The target was Pirin, from the Bacteroidota/Chlorobiota group.

Target sequence, possibly a single domain: MKNRTVARILYADTVDMGGIPVRQPFPTQQVDRIDPFLLLHHHITQIPEGVGPHRTGVDPHPHRGFSPVTFVYRGGVHHRDSRGNNSTVYTGGTQWMNAGRGIMHSERPPHDILDHGGVQEIIQVWVNTPAAHKMDQPAYFPLHAENTPTANAEGVQVKIVAGEFQGVRGPIKTYTPLLALRLDLEAGASIAIPVPGEYNAFLYLLDGAVQVAGFGLVEGLHQVVFQNDGDGVTLTAKEQTRALLLAGKPLQEPVAANGPFVMNTETEVMQAMRDYRMGKMGILIED

Starting minibinder: RSEEEVERAIRALERLAEEYERNGGSSSAYFFFNIAYFMFFFFFNFFSSDDDDDDDLADEFFDLFFALYDGYYKNGRFSDDLLDLFIDLLRR

A model of the two together, with the target as the first chain:
């Protein structure tokens, strides 16, 4: 295995997501996209006890043309959508929504956290959908922690959400080849992770610190963007570390984006906006 | 959302708009993404409701947003005048 070199380190600076501060290591002025990945948001918030169900989280909103994927690290996410899904995913789980031709959904803290207070920590990644499938029927896949295949190495736990690691395949079916691994490393632990040479790849550290082979020490709240000059990466944790490794075969297709819509042309984005106003993405009314 | 959260959000958009202008009105996907992202999710969090009185404000928001996007599509940049109007609307 030839270790990839590091192209860039990105600090997860805070931006405002329409009233909600989130950490966004990309996009930045230097890095627009890591095809097929469109953005990463890392959100940590304290939920006060007794907050009403519609006072926190993200109200009903549409998406078209990509997959918003939520990795739950602390607390949970309560998802409802215009296709009748109503699901809560807790710590260690992942929700994967293919928005396709259009869907309305809300994302809120689960009821037990609203009742008792607590921390919500999630990472949301937008994974682009290839042009041929951007108008497919939407789908929602809650992957609970207990149903996520796990590979254990000495001092390392790997949850396989999508793609294959050590002969174990993640349950999420993707339109194009992807690798999505959740990593928990104890201090001193080391792991080598194969990454197909044609995949664009990055590592995001939620906390801790790792030595990246051939580069150096990287601390939490940083994203490591790898060069496509090798077939894997090797990490050695200097302290207990939580990290997310994402890689995928580039789509190499035009991108036109406006807010919650990601298509291939500006005309398609305008149509998505019109379709939303006409109610063609469904209706979600929360009681 | 509290009045404090609304005001913090509006100031964040103002800072982003100022940064955009300092960078010469760059057509960078970063600025377009973050401004458009803010506008849509601010709309959904603060303007989208079941209240019938809010429907006229929602239509006004969407009409301004269409105008901003159409101008960006045609010119490769946001209109400064329309962005200012949008920020003024948020403060209502």
């Amino acid at each position: 295995m030839k270790n990839r070199t590091v192209a860039r380190i990105l600090y997860a600076d805070t931006v405002d997501m329409g009233g909600i501060p989130v950490r966004q290591p990309f996009p930045t002025q230097q890095v627009d996209r890591i095809d097929p990945f469109l953005l990463l948001h890392h959100h940590i918030t304290q939920i006060p006890e007794g907050v009403g169900p519609h006072r926190t989280g993200v109200d009903p909103h549409p998406h078209r043309g990509f997959s918003p994927v939520t990795f739950v690290y602390r607390g949970g996410v309560h998802h409802r959508d215009s296709r009748g899904n109503n699901s809560t995913v807790y710590t260690g789980g992942t929700q994967w929504m293919n928005a396709g031709r259009g869907i309305m959904h809300s994302e809120r803290p689960p009821h037990d956290i609203l009742d008792h207070g607590g921390v919500q920590e999630i990472i949301q990644v937008w994974v682009n959908t290839p042009a041929a499938h951007k108008m497919d029927q939407p789908a929602y896949f809650p992957l609970h922690a207990e149903n996520t295949p796990t590979a254990n190495a000495e001092g390392v736990q790997v949850k396989i959400v999508a793609g294959e690691f050590q002969g174990v395949r993640g349950p999420i079916k993707t339109y194009t080849p992807l690798l999505a691994l959740r990593l928990d490393l104890e201090a001193g632990a080391s792991i080598a992770i194969p990454v197909p040479g044609e995949y664009n790849a990055f590592l995001y550290l939620l906390d801790g610190a790792v030595q990246v082979a051939g580069f150096g020490l990287v601390e939490g709240l940083h994203q490591v963007v790898f060069q496509n000059d090798g077939d894997g990466v090797t990490l050695t944790a200097k302290e207990q570390t939580r990290a997310l490794l994402l890689a995928g075969k580039p789509l190499q297709e035009p991108v036109a984006a406006n807010g919650p819509f990601v298509m291939n042309t500006e005309t398609e984005v305008m149509q998505a906006m019109r379709d939303y106003r006409m109610g063609k993405m469904g209706i979600l009314i929360e009681d | 959302r509290s009045e404090e959260e609304v005001e913090r959000a509006i100031r964040a958009l103002e800072r982003l708009a100022e940064e955009y202008e300092r960078n010469g009105g760059s057509s960078s996907a970063y600025f377009f993404f973050n401004i458009a992202y803010f506008m849509f999710f601010f709309f959904f969090n603060f303007f989208s409701s079941d209240d019938d009185d809010d429907d006229d404000l929602a239509d006004e928001f969407f009409d301004l947003f269409f105008a901003l996007y159409d101008g960006y599509y045609k010119n490769g940049r946001f209109s400064d005048d329309l962005l200012d109007l949008f920020i003024d609307l948020l403060r209502r």

Structures and binding changes alike were predicted by computer, not measured at the bench.

The first mutant, A36S+F38V, altered the binder's second helix, where Ala36 grazed target Asn258 and Gly259, and Phe38 lay against target Asp16 and Gly18. This sequence was predicted to bind more tightly and became the reference, the design on which further substitutions were made. Ser36 hydrogen-bonded to the backbone of target Gly259, and Val38 rested on target Met17 and Gly18. A small hydroxyl and a compact hydrophobic group plausibly suited these glycine-containing loops, though either could have supplied the gain.

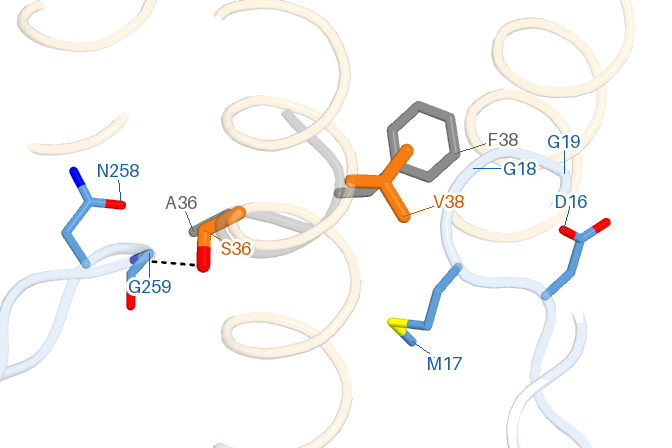
A36S+F38V near target Asp16 to Gly19, Asn258 and Gly259, with old side chains gray, new ones orange and target residues blue. In every panel, a dashed line is a polar contact in that particular model; the text counts only contacts that most of the models share.

F62V+D70P changed the third helix, where Phe62 contacted target Met273, Tyr276 and Arg277, and Asp70 touched target Met270. For predicted binding, the pair was very harmful and was discarded. No reliable complex emerged. Valine may have been too small to cover the target helix, and proline may have disrupted the binder's own.

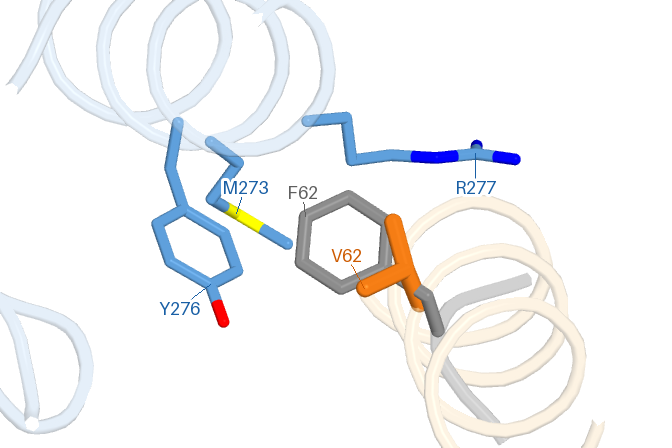
F62V, overlaid on the reference pose, beside target Met273, Tyr276 and Arg277.

F40H+Y73W replaced Phe40, which lay along target Asn258 to Phe261, and Tyr73, which leaned on target Glu266. Introduced into the reference, these substitutions severely impaired modelled binding. The binder could not be placed with confidence, so a poor match between polar histidine and the target's Pro260 and Phe261 was only one possible cause.

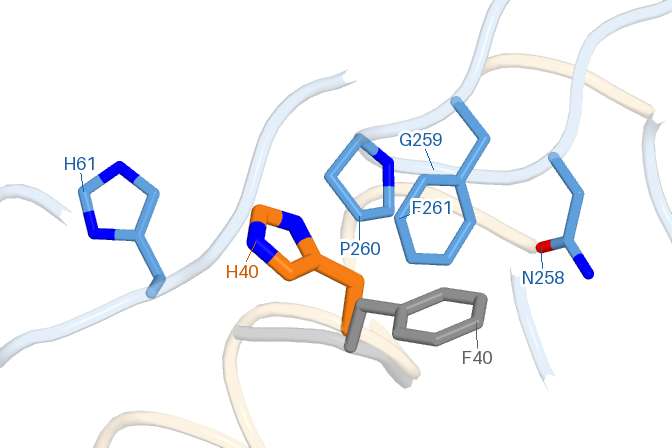
F40H with target His61 and Asn258 to Phe261.

F40Y+F44L changed the same Phe40 together with Phe44, which touched target His61, Pro62, Pro260 and Tyr276. This sequence was predicted to bind far more loosely and was dropped. Its position on the target was uncertain. The added hydroxyl might have lacked room, or leucine might have covered too little of the aromatic and proline surface.

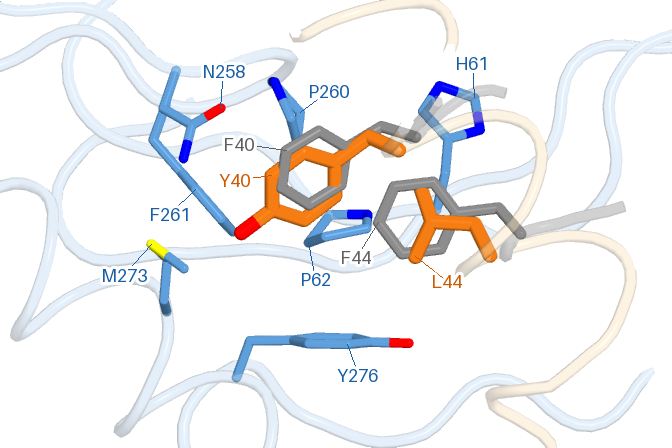
F40Y+F44L among target His61, Pro62, Pro260, Phe261 and Tyr276.

In Y30A+N45Q+F66E, the outgoing Tyr30 had contacted target Pro27 to Gln29, Asn45 had hydrogen-bonded to the backbone of target Asp59, and Phe66 had covered target Met270 and Met273. For computed binding, the combination was highly beneficial, and it became the reference. Ala30 still met target Pro27 and Thr28, Gln45 only brushed target Asp59, and Glu66 retained both methionines. Binder Asp55 gained a backbone hydrogen bond with target Arg277. Glutamate probably suited the arginine-bearing target helix, but no substitution was tested separately.

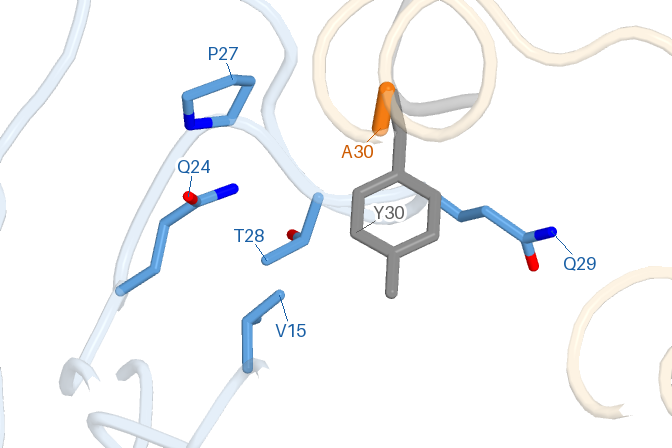
Y30A beside target Val15, Gln24 and Pro27 to Gln29.

F32H+F42I exchanged Phe32, in light contact with target Ala257 and Asn258, and Phe42, which sat on target Gly18. Together they greatly improved predicted binding and were carried into a new reference. His32 remained marginal, and Ile42 made no lasting contact. Binder Arg1 gained hydrogen bonds to the backbone of target Arg55 and Gly57, while some other contacts, including that of binder Asp55, disappeared. The local contacts did not explain so large a gain.

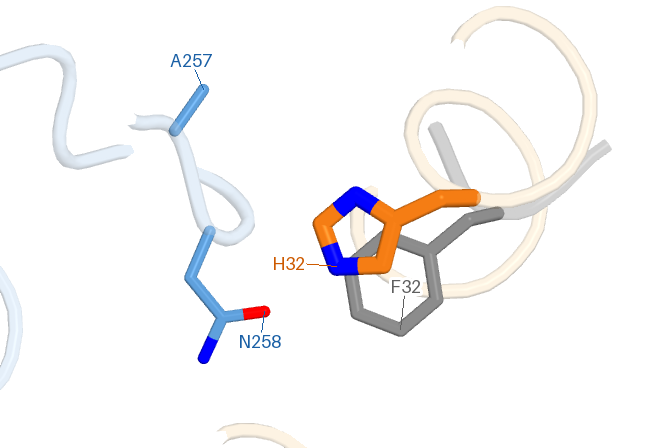
F32H next to target Ala257 and Asn258.

D59E+D70E lengthened two binder acids. Asp59 had a salt bridge and a backbone hydrogen bond with target Arg277, while Asp70 touched target Met270 near the like-charged target Glu266. The sequence was predicted to bind about as tightly, so the reference stayed. Glu59 kept only the salt bridge, and Glu70 left the interface, perhaps trading packing for less repulsion.

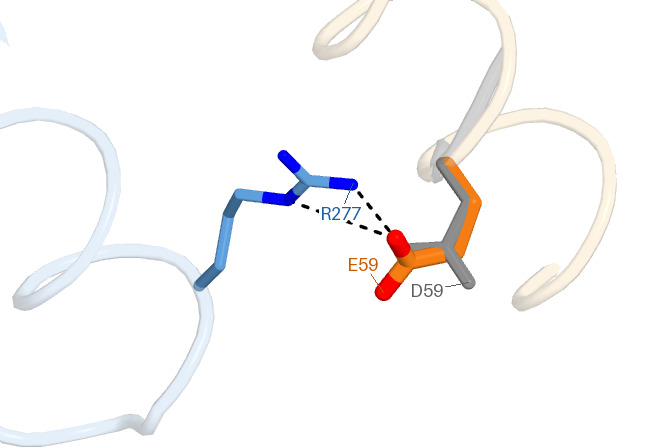
D59E with target Arg277.

D59E+F78R paired the same change opposite target Arg277 with one at Phe78, a binder loop residue without a stable target contact. This was harmful to modelled binding and was not kept. Glu59 again formed its salt bridge and Arg78 found no partner, while binder Arg1 lost part of its hold. Since D59E had been tolerated in the previous pairing, suspicion fell on an indirect effect of F78R.

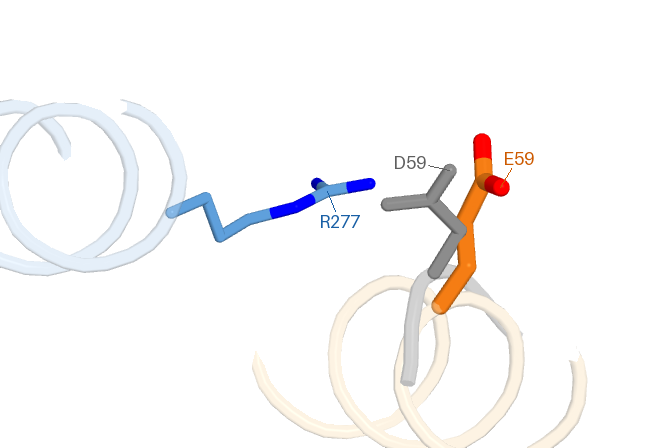
D59E beside target Arg277.

L68Y+L90A replaced leucines in the third and fourth helices, neither consistently touching the target. The substitutions had essentially no effect on predicted binding and were left out. Both positions remained outside the interface. Binder Asp63 and Glu66 lost salt bridges to target Arg277, possibly offset by gains such as a hydrogen bond from binder His32 to the backbone of target Ala257.

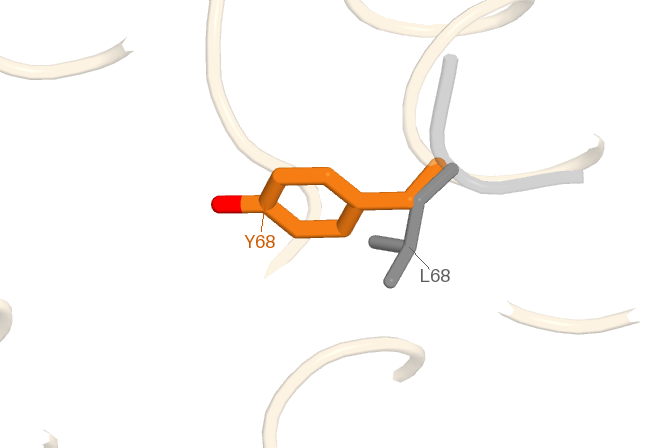
L68Y, with no target residue near enough to draw.

A12S+A29P altered Ala12, which rested on target Asp16 and Gly18 from the first helix, and Ala29, which skimmed target Asp32 and Arg33 from the second. The sequence bound with about unchanged tightness in the prediction and was not adopted. Ser12 hydrogen-bonded to target Asp16 and to the backbone there and at Gly18, while Pro29 settled against target Asp32. The new bonds may only have repaid the cost of taking polar groups out of water.

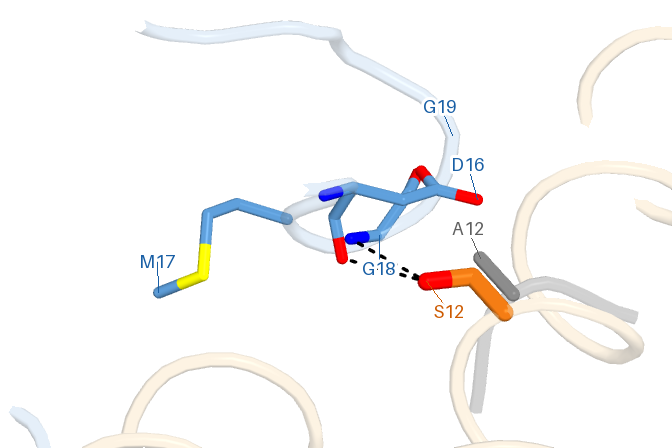
A12S alongside target Asp16 to Gly19.

A12S+D70E combined the changes at Ala12, over target Asp16 and Gly18, and Asp70, against target Met270. For computed binding, the pair was inconsequential, and the reference stood. Ser12 made the same hydrogen bonds and Glu70 again disengaged, suggesting that neither change mattered much.

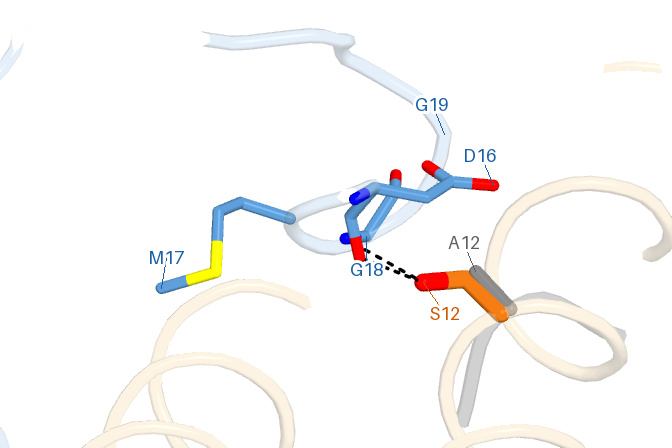
A12S with target Asp16, Met17, Gly18 and Gly19.

A12S+D81E joined that Ala12 substitution to one at Asp81, in the fourth helix and without a regular target partner. These left predicted binding much as it was and were set aside. Glu81 stayed out of contact, making this the clearest sign that the recurring Ser12 hydrogen bonds added little.

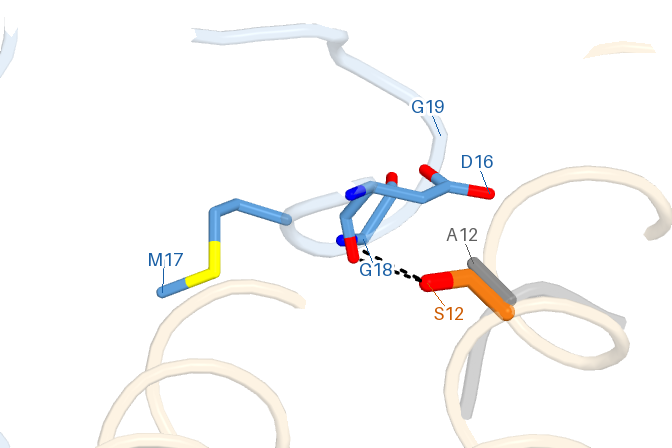
A12S near target Asp16 to Gly19.

R8V+A29S concerned two peripheral residues, with Arg8 just reaching target Gly19 and Ala29 just reaching target Asp32 and Arg33. The sequence was expected to bind about as tightly as the reference, which was retained. Val8 was equally peripheral, and Ser29 hydrogen-bonded to target Asp32. At the rim, water probably competed well for such a bond.

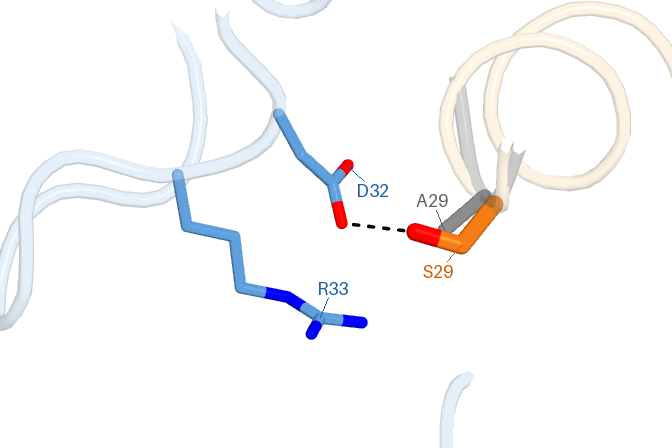
A29S beside target Asp32 and Arg33.

E21R+F43Y+D70E replaced Glu21, which had no persistent contact, Phe43, which grazed target Tyr276, and Asp70, beside target Met270. The set was inconsequential for modelled binding and was not kept. Arg21 and Glu70 lacked stable partners, and Tyr43 still only grazed the target. Salt bridges from binder Asp63 and Glu66 to target Arg277 again vanished as binder Phe40 reached target Met273, so they appeared dispensable or replaceable.

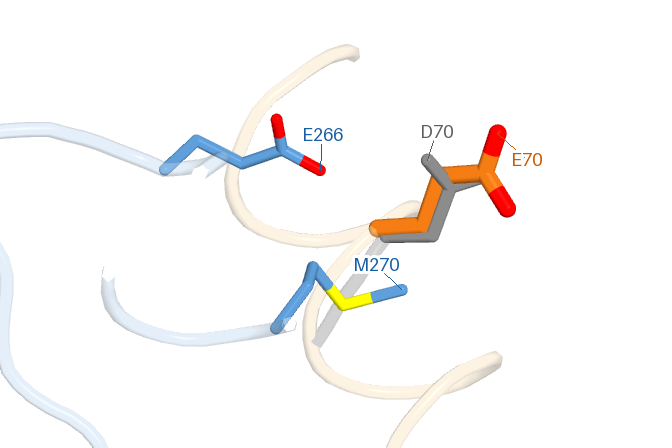
D70E with target Glu266 and Met270.

S26R+D50P+Y73V changed two loop residues, Ser26 with no regular partner and Asp50 faintly touching target Ile285, plus Tyr73 against target Glu266. They had no appreciable effect on predicted binding, and the reference remained. Arg26 stayed unengaged, Pro50 lay against target Ile285, and Val73 still met target Glu266. Binder position 73 apparently did not need a ring.

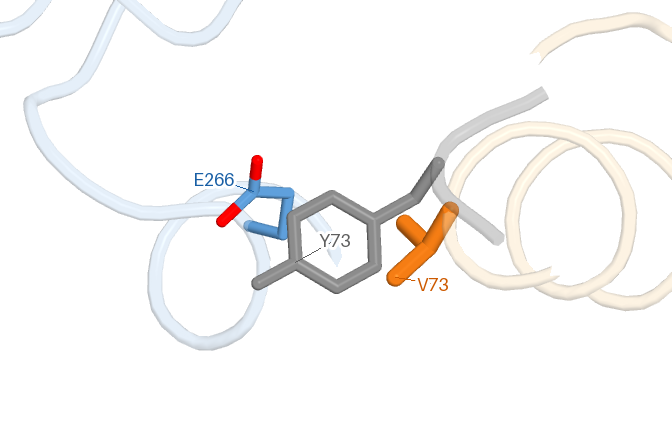
Y73V next to target Glu266.

A12S+F40I revisited Ala12, on target Asp16 and Gly18, and Phe40, spanning target Asn258 to Phe261. This sequence was predicted to bind far more loosely and was rejected. Ser12 made its usual bonds, but Ile40 reached only target Pro260. Because the other A12S mutants had been neutral, F40I was the likely cause: a branched aliphatic group seemed unable to replace the broad face of the ring.

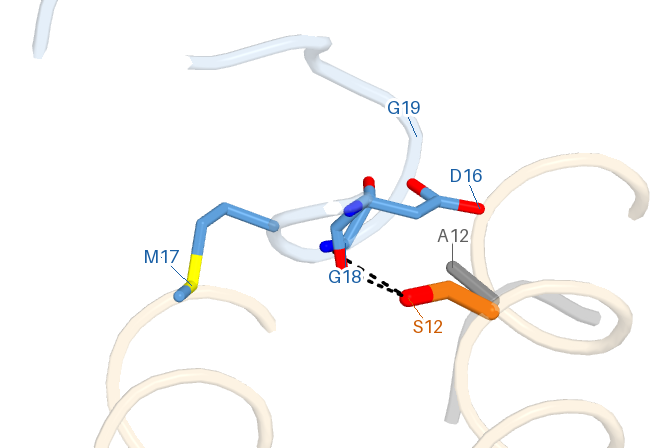
A12S and the target stretch from Asp16 to Gly19.

F44L+D63Y+Y73N replaced Phe44, against target His61, Pro62 and Tyr276, Asp63, salt-bridged to target Arg277, and Tyr73, on target Glu266. For predicted binding, the combination was harmful and was dropped. Leu44 kept only target His61, Tyr63 lost contact, and Asn73 still touched target Glu266. Neutral mutants had already lost that salt bridge or the ring at position 73, so reduced packing by Leu44 was the likeliest explanation, though it was not isolated.

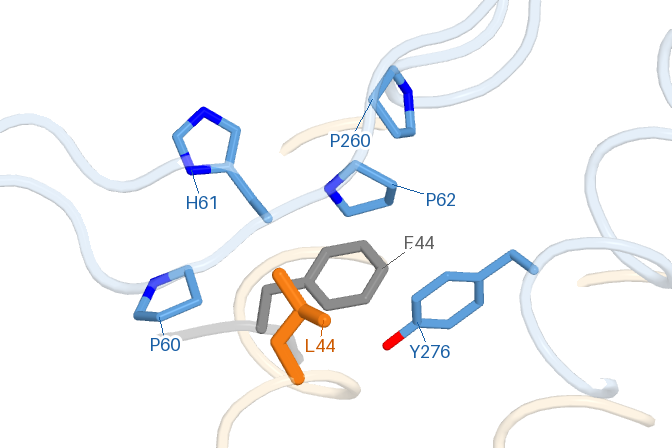
F44L among target Pro60, His61, Pro62, Pro260 and Tyr276.

The best design overall carried Y30A+F32H+A36S+F38V+F42I+N45Q+F66E. It had a confidently modelled interface and was predicted to bind far better than the starting minibinder.

Final sequence: RSEEEVERAIRALERLAEEYERNGGSSSAAFHFNISYVMFFIFFQFFSSDDDDDDDLADEFFDLFEALYDGYYKNGRFSDDLLDLFIDLLRR

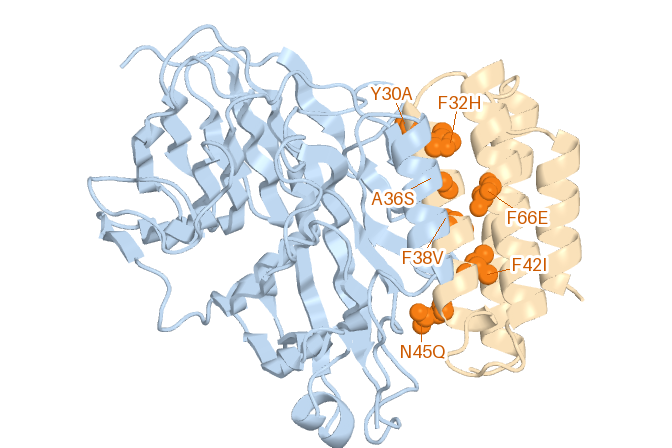
The whole final complex, with the target pale blue, the binder pale orange and side chains that differ from the start as orange spheres.

Taken together, the predictions favored an aromatic face on the binder's second helix. The strongest case was for Phe40 across target Asn258 to Phe261, followed by Phe44 against target His61, Pro62 and Tyr276. Binder Phe33 and Tyr37 near target Trp126, and Phe41 on target Gly18 and Ile20, extended that face but were never varied. Around it, the favored combinations supplied a small Ala30, a backbone-bonding Ser36, a compact Val38, and His32 and Ile42 in place of peripheral phenylalanines. In the final model, binder Arg1 and Gln45 both hydrogen-bonded to the backbone of the target loop around Gly57.

Opposite the target helix running from Glu266 to Arg277, the predictions favored a design with aromatic packing from binder Phe62 and Tyr69 and acids nearby, including Glu66, which ultimately paired with target Arg274 and Arg277. They gave no reward for extra hydrogen bonds at binder positions 12 and 29. They argued against histidine, tyrosine or isoleucine at position 40 and leucine at 44, and more tentatively against shrinking Phe62, placing proline at 70 or charging Phe78, each of which was tried only once and alongside another substitution.